Antibody mutations against a cyclophilin TM1367-like protein

The target is a cyclophilin TM1367-like domain-containing protein from unclassified Candidatus Bathyarchaeota.

Target sequence (residues named without a prefix): MAEPKRIRFKFEGVGSVLVEVKEEWNPKTAKRILDSLPLTGRAMRWGDEVYFDVGLNINEENSRVDMEVGEVAFWPPGSAICLFFGRTPVSISDKPRAYSPVNPFGVVVEGLETLKKVRGGETVTVEKA

Starting antibody Fv (heavy chain H: and light chain L:, each numbered sequentially): VH: QVQLQESGPGLVKPSETLSLTCTVSGFNINLYPWHWVRQAPGKGLEWLGVIFHGGLTVYNTPFTSRLTISVDTSKNQFSLKLSSVTAADTAVYYCARAGHPYFDHWGQGTLVTVSS VL: EIVLTQSPDFQSVTPKEKVTITCRASQSIDLNLHWYQQKPDQSPKLLIKHAFMLNSGIPSRFSGSGSGTDFTLTINSLEAEDAATYYCQQSDDVRFTFGQGTKLEIK

Modelled complex:
Amino acid sequence: MAEPKRIRFKFEGVGSVLVEVKEEWNPKTAKRILDSLPLTGRAMRWGDEVYFDVGLNINEENSRVDMEVGEVAFWPPGSAICLFFGRTPVSISDKPRAYSPVNPFGVVVEGLETLKKVRGGETVTVEKA
Amino acid sequence: QVQLQESGPGLVKPSETLSLTCTVSGFNINLYPWHWVRQAPGKGLEWLGVIFHGGLTVYNTPFTSRLTISVDTSKNQFSLKLSSVTAADTAVYYCARAGHPYFDHWGQGTLVTVSS
Amino acid sequence: EIVLTQSPDFQSVTPKEKVTITCRASQSIDLNLHWYQQKPDQSPKLLIKHAFMLNSGIPSRFSGSGSGTDFTLTINSLEAEDAATYYCQQSDDVRFTFGQGTKLEIK
Repeated sequence: MAEPKRIRFKFEGVGSVLVEVKEEWNPKTAKRILDSLPLTGRAMRWGDEVYFDVGLNINEENSRVDMEVGEVAFWPPGSAICLFFGRTPVSISDKPRAYSPVNPFGVVVEGLETLKKVRGGETVTVEKA
Repeated sequence: QVQLQESGPGLVKPSETLSLTCTVSGFNINLYPWHWVRQAPGKGLEWLGVIFHGGLTVYNTPFTSRLTISVDTSKNQFSLKLSSVTAADTAVYYCARAGHPYFDHWGQGTLVTVSS
Repeated sequence: EIVLTQSPDFQSVTPKEKVTITCRASQSIDLNLHWYQQKPDQSPKLLIKHAFMLNSGIPSRFSGSGSGTDFTLTINSLEAEDAATYYCQQSDDVRFTFGQGTKLEIK
């Protein structure tokens, strides 16, 4: 039984978010992100989604647009990590919906309320927890 | 390199259907939402609509009864049909790709004139 | 529908001056406001994304600010090549809208 891997997102001036990696969902994406830590970016807010460019070139894998609250995914077209915590402007229900297909690779286990405080422009770092 | 190119007739008669195709090269059309934007001579930009992955379309409210956007993945193309045109539909029509919700690539634009 | 109102509609400008263009949204759109430059007979060009983030390859004399309902594009030492029409665009709703445009001409 492999122990679950965790990563921490630190939003400067706001707080931290702890994410459990779900390697089985998109193993190539998860491996590439884990092997690239630490990562840094600048947060952007889009509805109840926070995302940031991490400069990684990762292809579409087992992708989808319909997300659950707390899911974390990689968005190949923007080379970005996305954290979903509610409706986005393209949602058709109370659930998050990505702008285009993303590769989910984790779930938030702590800090959902911290995400709601991210307004855009914050420096974010991602590191092994 | 991603390139978008509009094509179609430059002249359409009133009451007929305006039909344009955007050919995408250098990129797989399935990975992005694709938009149409127009600009009447001397006027500003007007967003017409979008087609998302999986075929979901959203149109600007005034166009919901006349506008159809569709994708042909085998040709790496998406298209616009605007029915029942009038002189008010005379414009330069742009196809465009949005990066995460802003336009990062535009076609060159094609003028369509609606005239008898 | 989210209406974006730009001001001014038109401005005659002198090189090296600081130029300010505003965009006002009919409701809060947070930072979901983007700026484009369009020269005659050309496609629009993205300048600023998310109100303040300079797009790659855009000169540092361009900057953006604001949030909520009031946004500003600033050109901080105008060059002759900056004569163009400028548009704001919102993405806070699935239906995008543009401002009516602001035309800058060299005097």

All structures and binding outcomes here are computed predictions, with no experiment behind them.

1. What do H:A98K and L:S91R do to the strength of the starting complex? Prediction: They weaken it greatly, so the start remains the baseline. H:A98 rests against target Y99, whereas lysine finds no steady partner. L:R91 lies against W46 but loses the backbone hydrogen bond to it. The whole pose shifts, which suggests that at least one long, charged side chain does not fit where a small one sat.

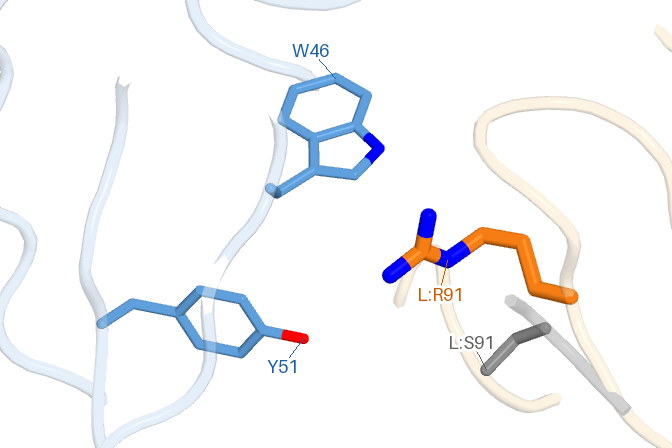
L:S91R near target W46 and Y51, with the old binder laid onto the new pose, the old side chain gray, the new one orange and target residues blue. Only one of the repeated predictions is pictured each time, with dashes for its possible hydrogen bonds; the text goes by what most predictions agree on, which may be fewer bonds.

2. Where does the variant with H:A98S and H:H100D land relative to the baseline? Prediction: Above it, and both CDR-H3 mutations carry forward. Serine stays against Y99 and adds a hydrogen bond to it. Aspartate gives up histidine's contacts with W46, E49 and Y99, but stays beside Y51 and W75 and hydrogen-bonds to Y51. Elsewhere, L:N32 gains a bond to the R45 backbone and H:L31 eases off E60. Small polar groups may suit the target's tyrosines, though neither mutation can take the credit alone.

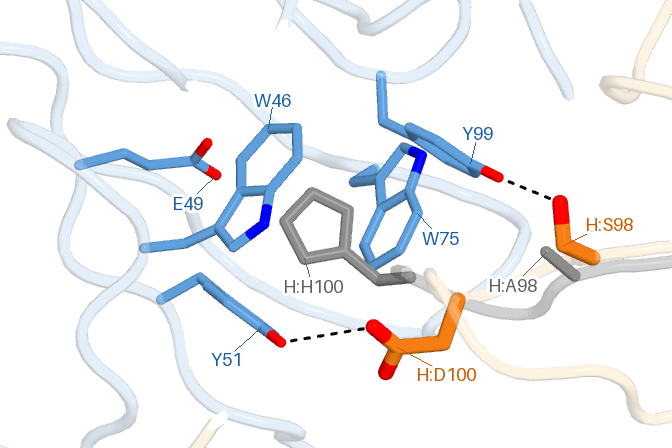
H:H100D and H:A98S with target W46, E49, Y51, W75 and Y99.

3. Does the variant with H:F52W and H:S98K bind less or more avidly than the baseline? Prediction: Far less avidly, and both are dropped. In the baseline, H:F52 of CDR-H2 touches V90 and Y99, while H:S98 hydrogen-bonds to Y99. The variant cannot be placed reliably on the target, so there are no new contacts to read. Crowding around Y99 is a plausible cause.

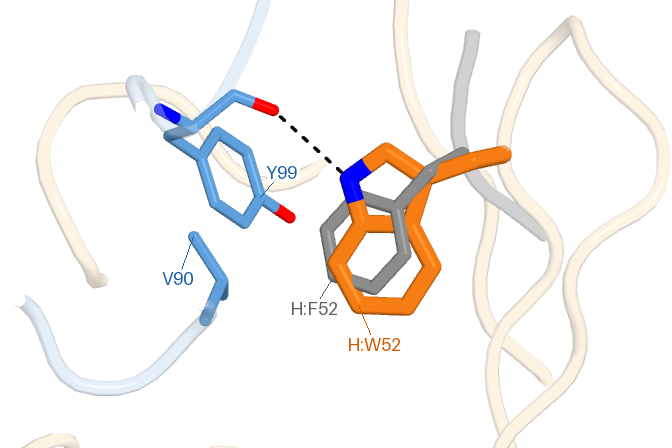
H:F52W with target V90 and Y99.

4. How do H:G99L and H:D100W affect the strength of the complex? Prediction: They weaken it greatly, and the baseline stands. Leucine presses on P77, which glycine only grazes. Tryptophan meets W46, W75 and Y99, but aspartate's hydrogen bond to Y51 disappears, as does the one from H:H35 to Y99. More nonpolar bulk in CDR-H3 seems a poor trade for these bonds.

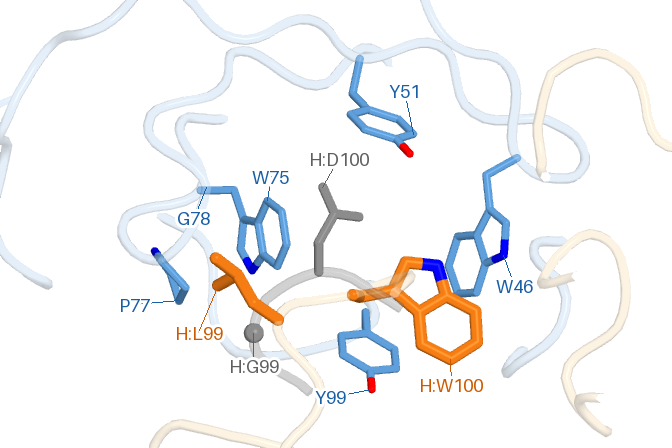
H:D100W and H:G99L with target W46, Y51, W75, P77 and Y99.

5. Where does H:H53W place the design relative to the baseline? Prediction: Far below it, so histidine stays. This CDR-H2 residue sits against target P101, and tryptophan keeps that contact while also reaching V65. The contacts do not explain the drop, although the double ring may be too large for the site.

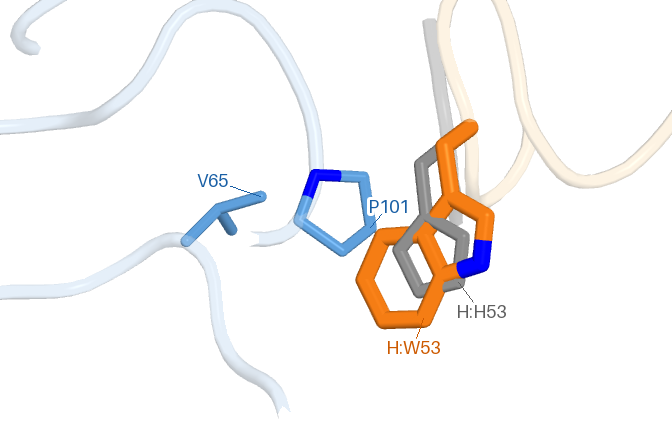
H:H53W with target V65 and P101.

6. Is binding less or more avid with H:L56Q and L:F52Y? Prediction: Less avid, and neither is kept. In CDR-H2, glutamine forms a hydrogen bond to R97, where leucine only brushes I92 and R97. In CDR-L2, phenylalanine lies against R42 and M44, but tyrosine merely skims R42. The lost packing may outweigh the new bond, though this step does not separate the two.

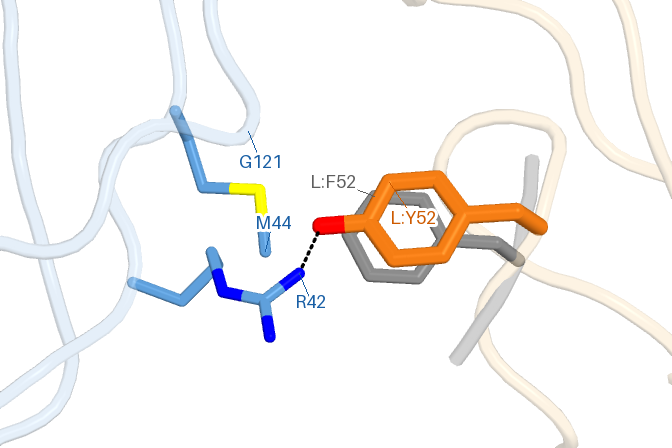
L:F52Y with target R42, M44 and G121.

7. What does H:H53F do to the strength of the complex? Prediction: Nothing notable, and the baseline is unchanged. Phenylalanine keeps the P101 contact and adds V65, just as tryptophan does in step 5. Since the partners match and the outcomes differ, the site probably tolerates a single ring better than a double one.

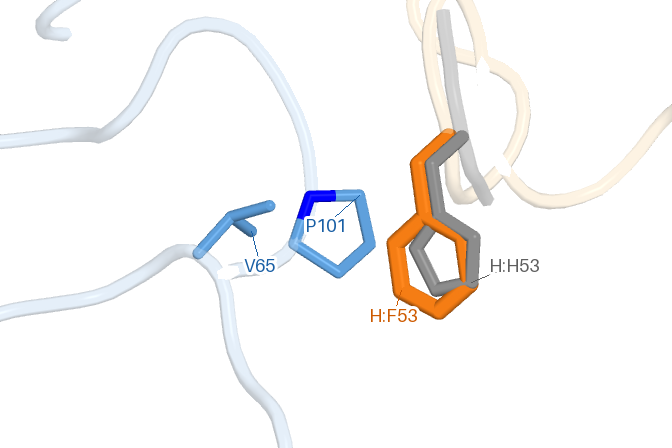
H:H53F with target V65 and P101.

8. Where does the variant with H:L31G and H:D100W land? Prediction: Below the baseline, so both are discarded. H:L31 in CDR-H1 has only glancing contact with E60, S100 and P101, and glycine retains the last two. Tryptophan touches Y51, W75, P77 and G78, and hydrogen-bonds to the P77 backbone instead of Y51. H:P101 also gains W75, and L:L31 gains M44. These additions may fail to repay the lost Y51 bond, or glycine may loosen its loop.

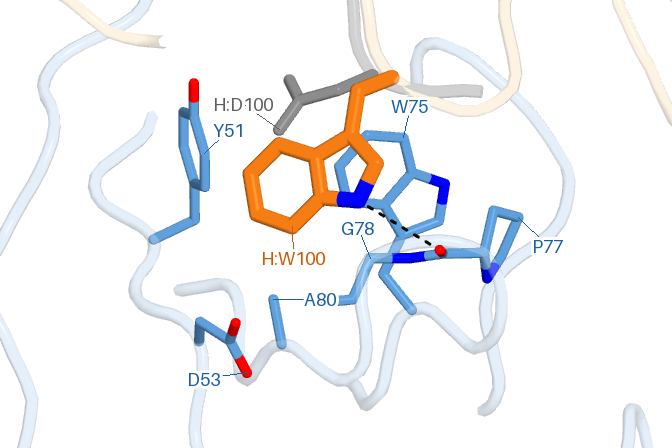
H:D100W with target Y51, W75, P77 and G78.

9. Do H:D100W and L:H50V make binding less or more avid? Prediction: Far less avid, and the baseline holds. Tryptophan spreads over Y51, D53, W75, G78 and A80, while valine in CDR-L2 keeps histidine's contact with M44. Both original residues hydrogen-bond to Y51 and neither replacement does, which suggests that this tyrosine favors a polar partner.

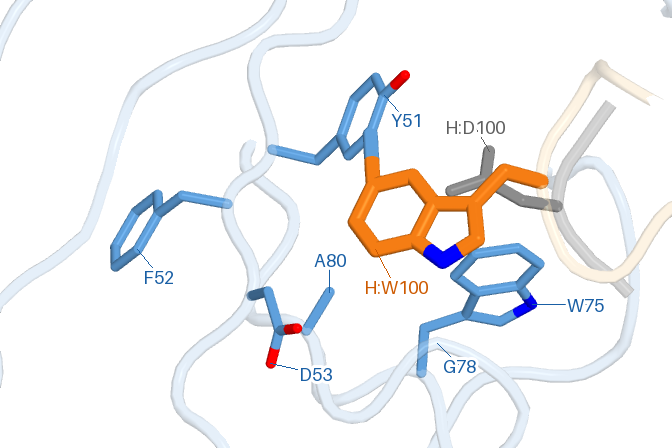
H:D100W with target Y51, D53, W75, G78 and A80.

10. What do H:G99A and L:D93Y do to the strength of the complex? Prediction: They weaken it greatly and are left behind. Alanine settles against P77 and makes a backbone hydrogen bond to S100. In CDR-L3, aspartate's faint contact with P89 gives way to a tyrosine with no stable partner, and neighboring L:V94 loses V90. The cost could lie in that disturbance or in CDR-H3 losing glycine's flexibility.

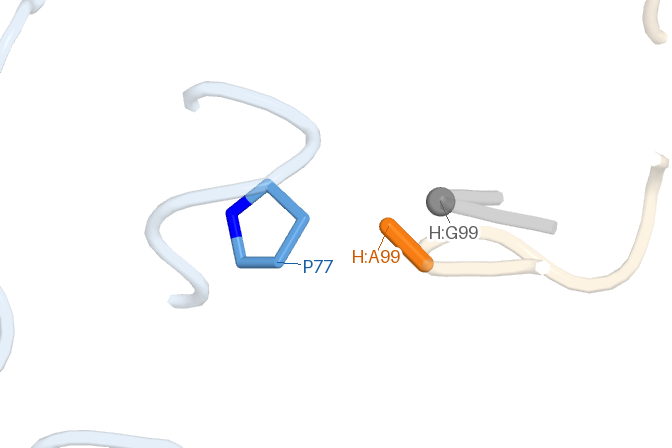
H:G99A with target P77.

11. Where does the H:S98V variant stand against the baseline? Prediction: Below it, so serine stays. Valine still touches Y99 but has no hydroxyl to bond with it, and H:P101 loses its own contact with Y99. This lone mutation supports a preference for serine, probably for both its hydrogen bond and its small size.

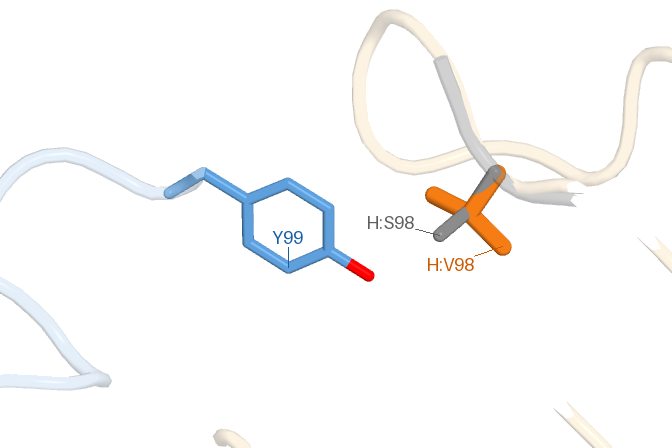
H:S98V with target Y99.

12. Does the variant with H:Y32H and L:D30R bind less or more avidly? Prediction: More avidly, and it becomes the baseline. In CDR-H1, histidine rests on P77 as tyrosine does. In CDR-L1, aspartate hardly reaches R45 and R119, whereas arginine lies against R45. That brings two positive charges close, normally a penalty, but arginines can stack their flat ends. Such packing may offset the repulsion, or the gain may come from histidine.

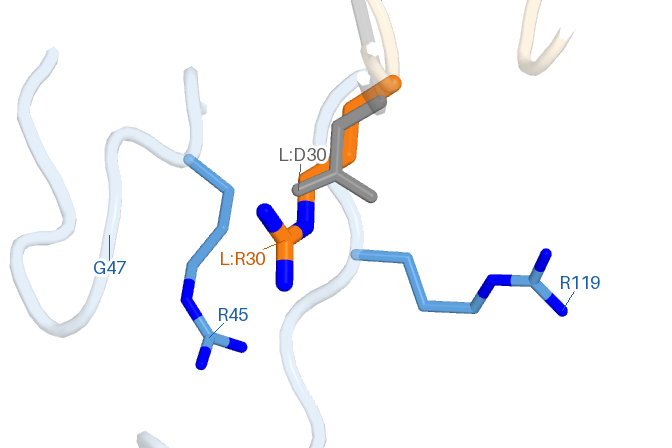
L:D30R with target R45, G47 and R119.

13. How does H:P101R change the strength of the complex? Prediction: It strengthens it and carries forward. Arginine in CDR-H3 preserves proline's contacts with W46 and Y99, adds Y51 and forms a salt bridge with E49. A long side chain with a positive tip seems well matched to an acid among aromatic rings. Elsewhere, L:L31 gains M44 and L:V94 gains P89, while L:F52 leaves M44 and H:H35 loses its bond to Y99.

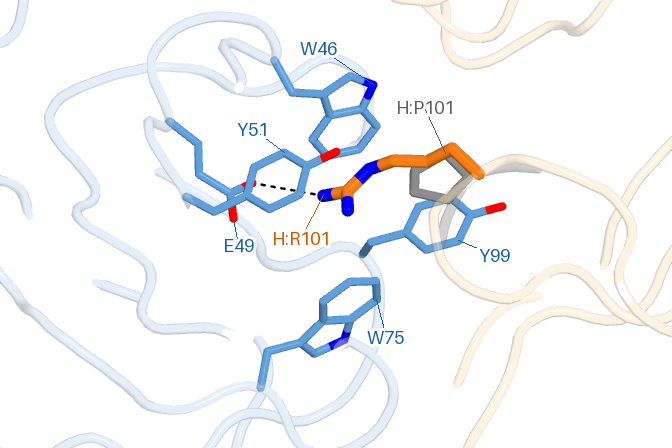
H:P101R with target W46, E49, Y51, W75 and Y99.

14. Where does H:L31Y land relative to the baseline? Prediction: On par, and leucine stays. Leucine in this baseline touches E60 and makes a backbone hydrogen bond to S100. Tyrosine keeps only the E60 contact, so either that bond matters little or the ring compensates for it.

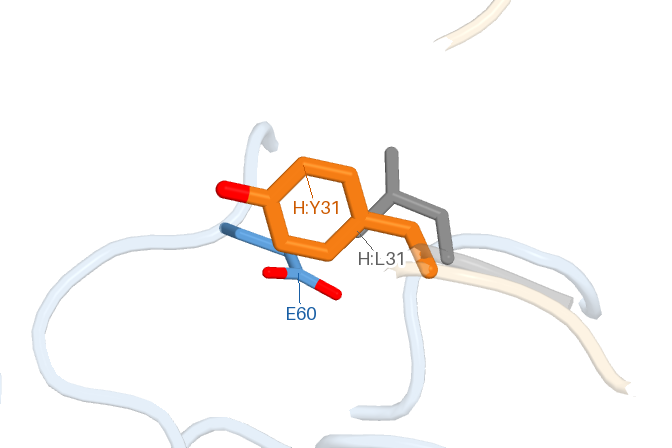
H:L31Y with target E60.

15. Is binding less or more avid with H:L31I and H:S98N? Prediction: Less avid, so neither is adopted. Isoleucine only grazes E60 and loses the S100 bond, while asparagine retains serine's packing and hydrogen bond with Y99. H:H53 and H:L56 lose their baseline contacts with V65 and I92, respectively, although L:F52 regains M44. Isoleucine's branching or asparagine's extra size may nudge the heavy-chain loops out of place.

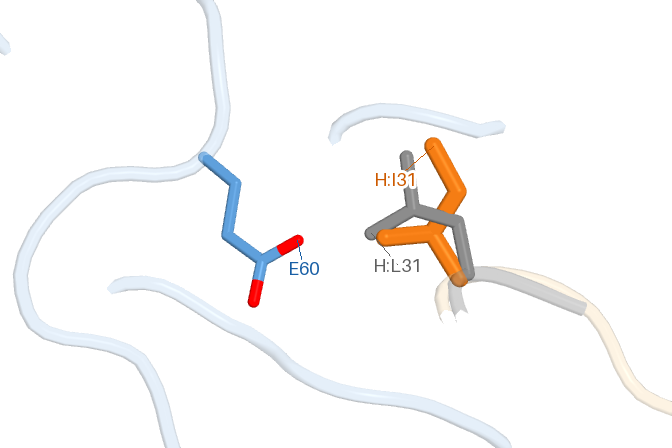
H:L31I with target E60.

16. What do H:H32Y and L:F52L do to the strength of the complex? Prediction: Nothing notable, and the baseline is retained. Either ring at H:32 rests on P77, and leucine gives up phenylalanine's contact with R42. Unless the two effects cancel, neither choice matters much here, which hints that L:D30R supplies the gain in step 12.

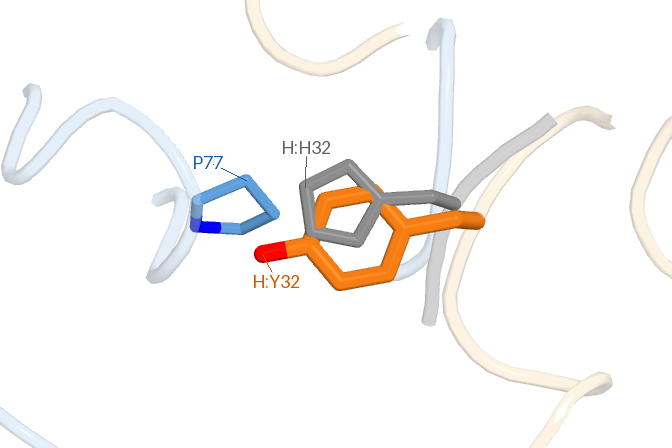
H:H32Y with target P77.

The best design is the one from step 13, carrying H:Y32H, H:A98S, H:H100D, H:P101R and L:D30R. Its interface is modelled with confidence, and it is predicted to bind far better than the start.

Its sequence: VH: QVQLQESGPGLVKPSETLSLTCTVSGFNINLHPWHWVRQAPGKGLEWLGVIFHGGLTVYNTPFTSRLTISVDTSKNQFSLKLSSVTAADTAVYYCARSGDRYFDHWGQGTLVTVSS VL: EIVLTQSPDFQSVTPKEKVTITCRASQSIRLNLHWYQQKPDQSPKLLIKHAFMLNSGIPSRFSGSGSGTDFTLTINSLEAEDAATYYCQQSDDVRFTFGQGTKLEIK

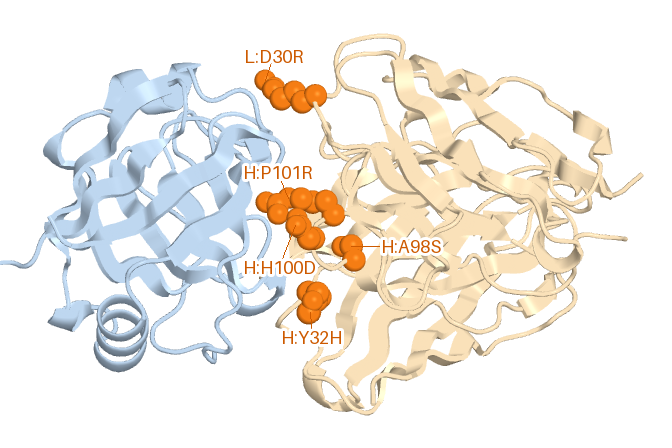
The whole final complex, with the target pale blue, the binder pale orange and side chains that differ from the start as orange spheres.

What does this target want from a binder? The predictions favor a CDR-H3 that brings polar partners to a largely aromatic patch: a small hydroxyl at H:98 for Y99, aspartate at H:100 for Y51, and arginine at H:101 to lie among W46, Y51 and Y99 and pair with E49.

Around that core, the favored design places single rings at H:32 against P77, H:52 against V90 and Y99, and H:53 against V65 and P101. Its light chain covers M44 with L:L31 and L:H50, meets R45 with L:R30 and L:N32, bonds to W46 through the L:S91 backbone, and sets nonpolar L:V94 against P89 and V90.

The predictions disfavor tryptophan at H:53 and valine at H:98, each tested alone. On the less direct evidence of paired mutations, they also argue against lysine at H:98, replacing H:G99, tryptophan at H:100 and stripping Y51 of its hydrogen bonds. Added bulk often touches more of this target without improving predicted binding.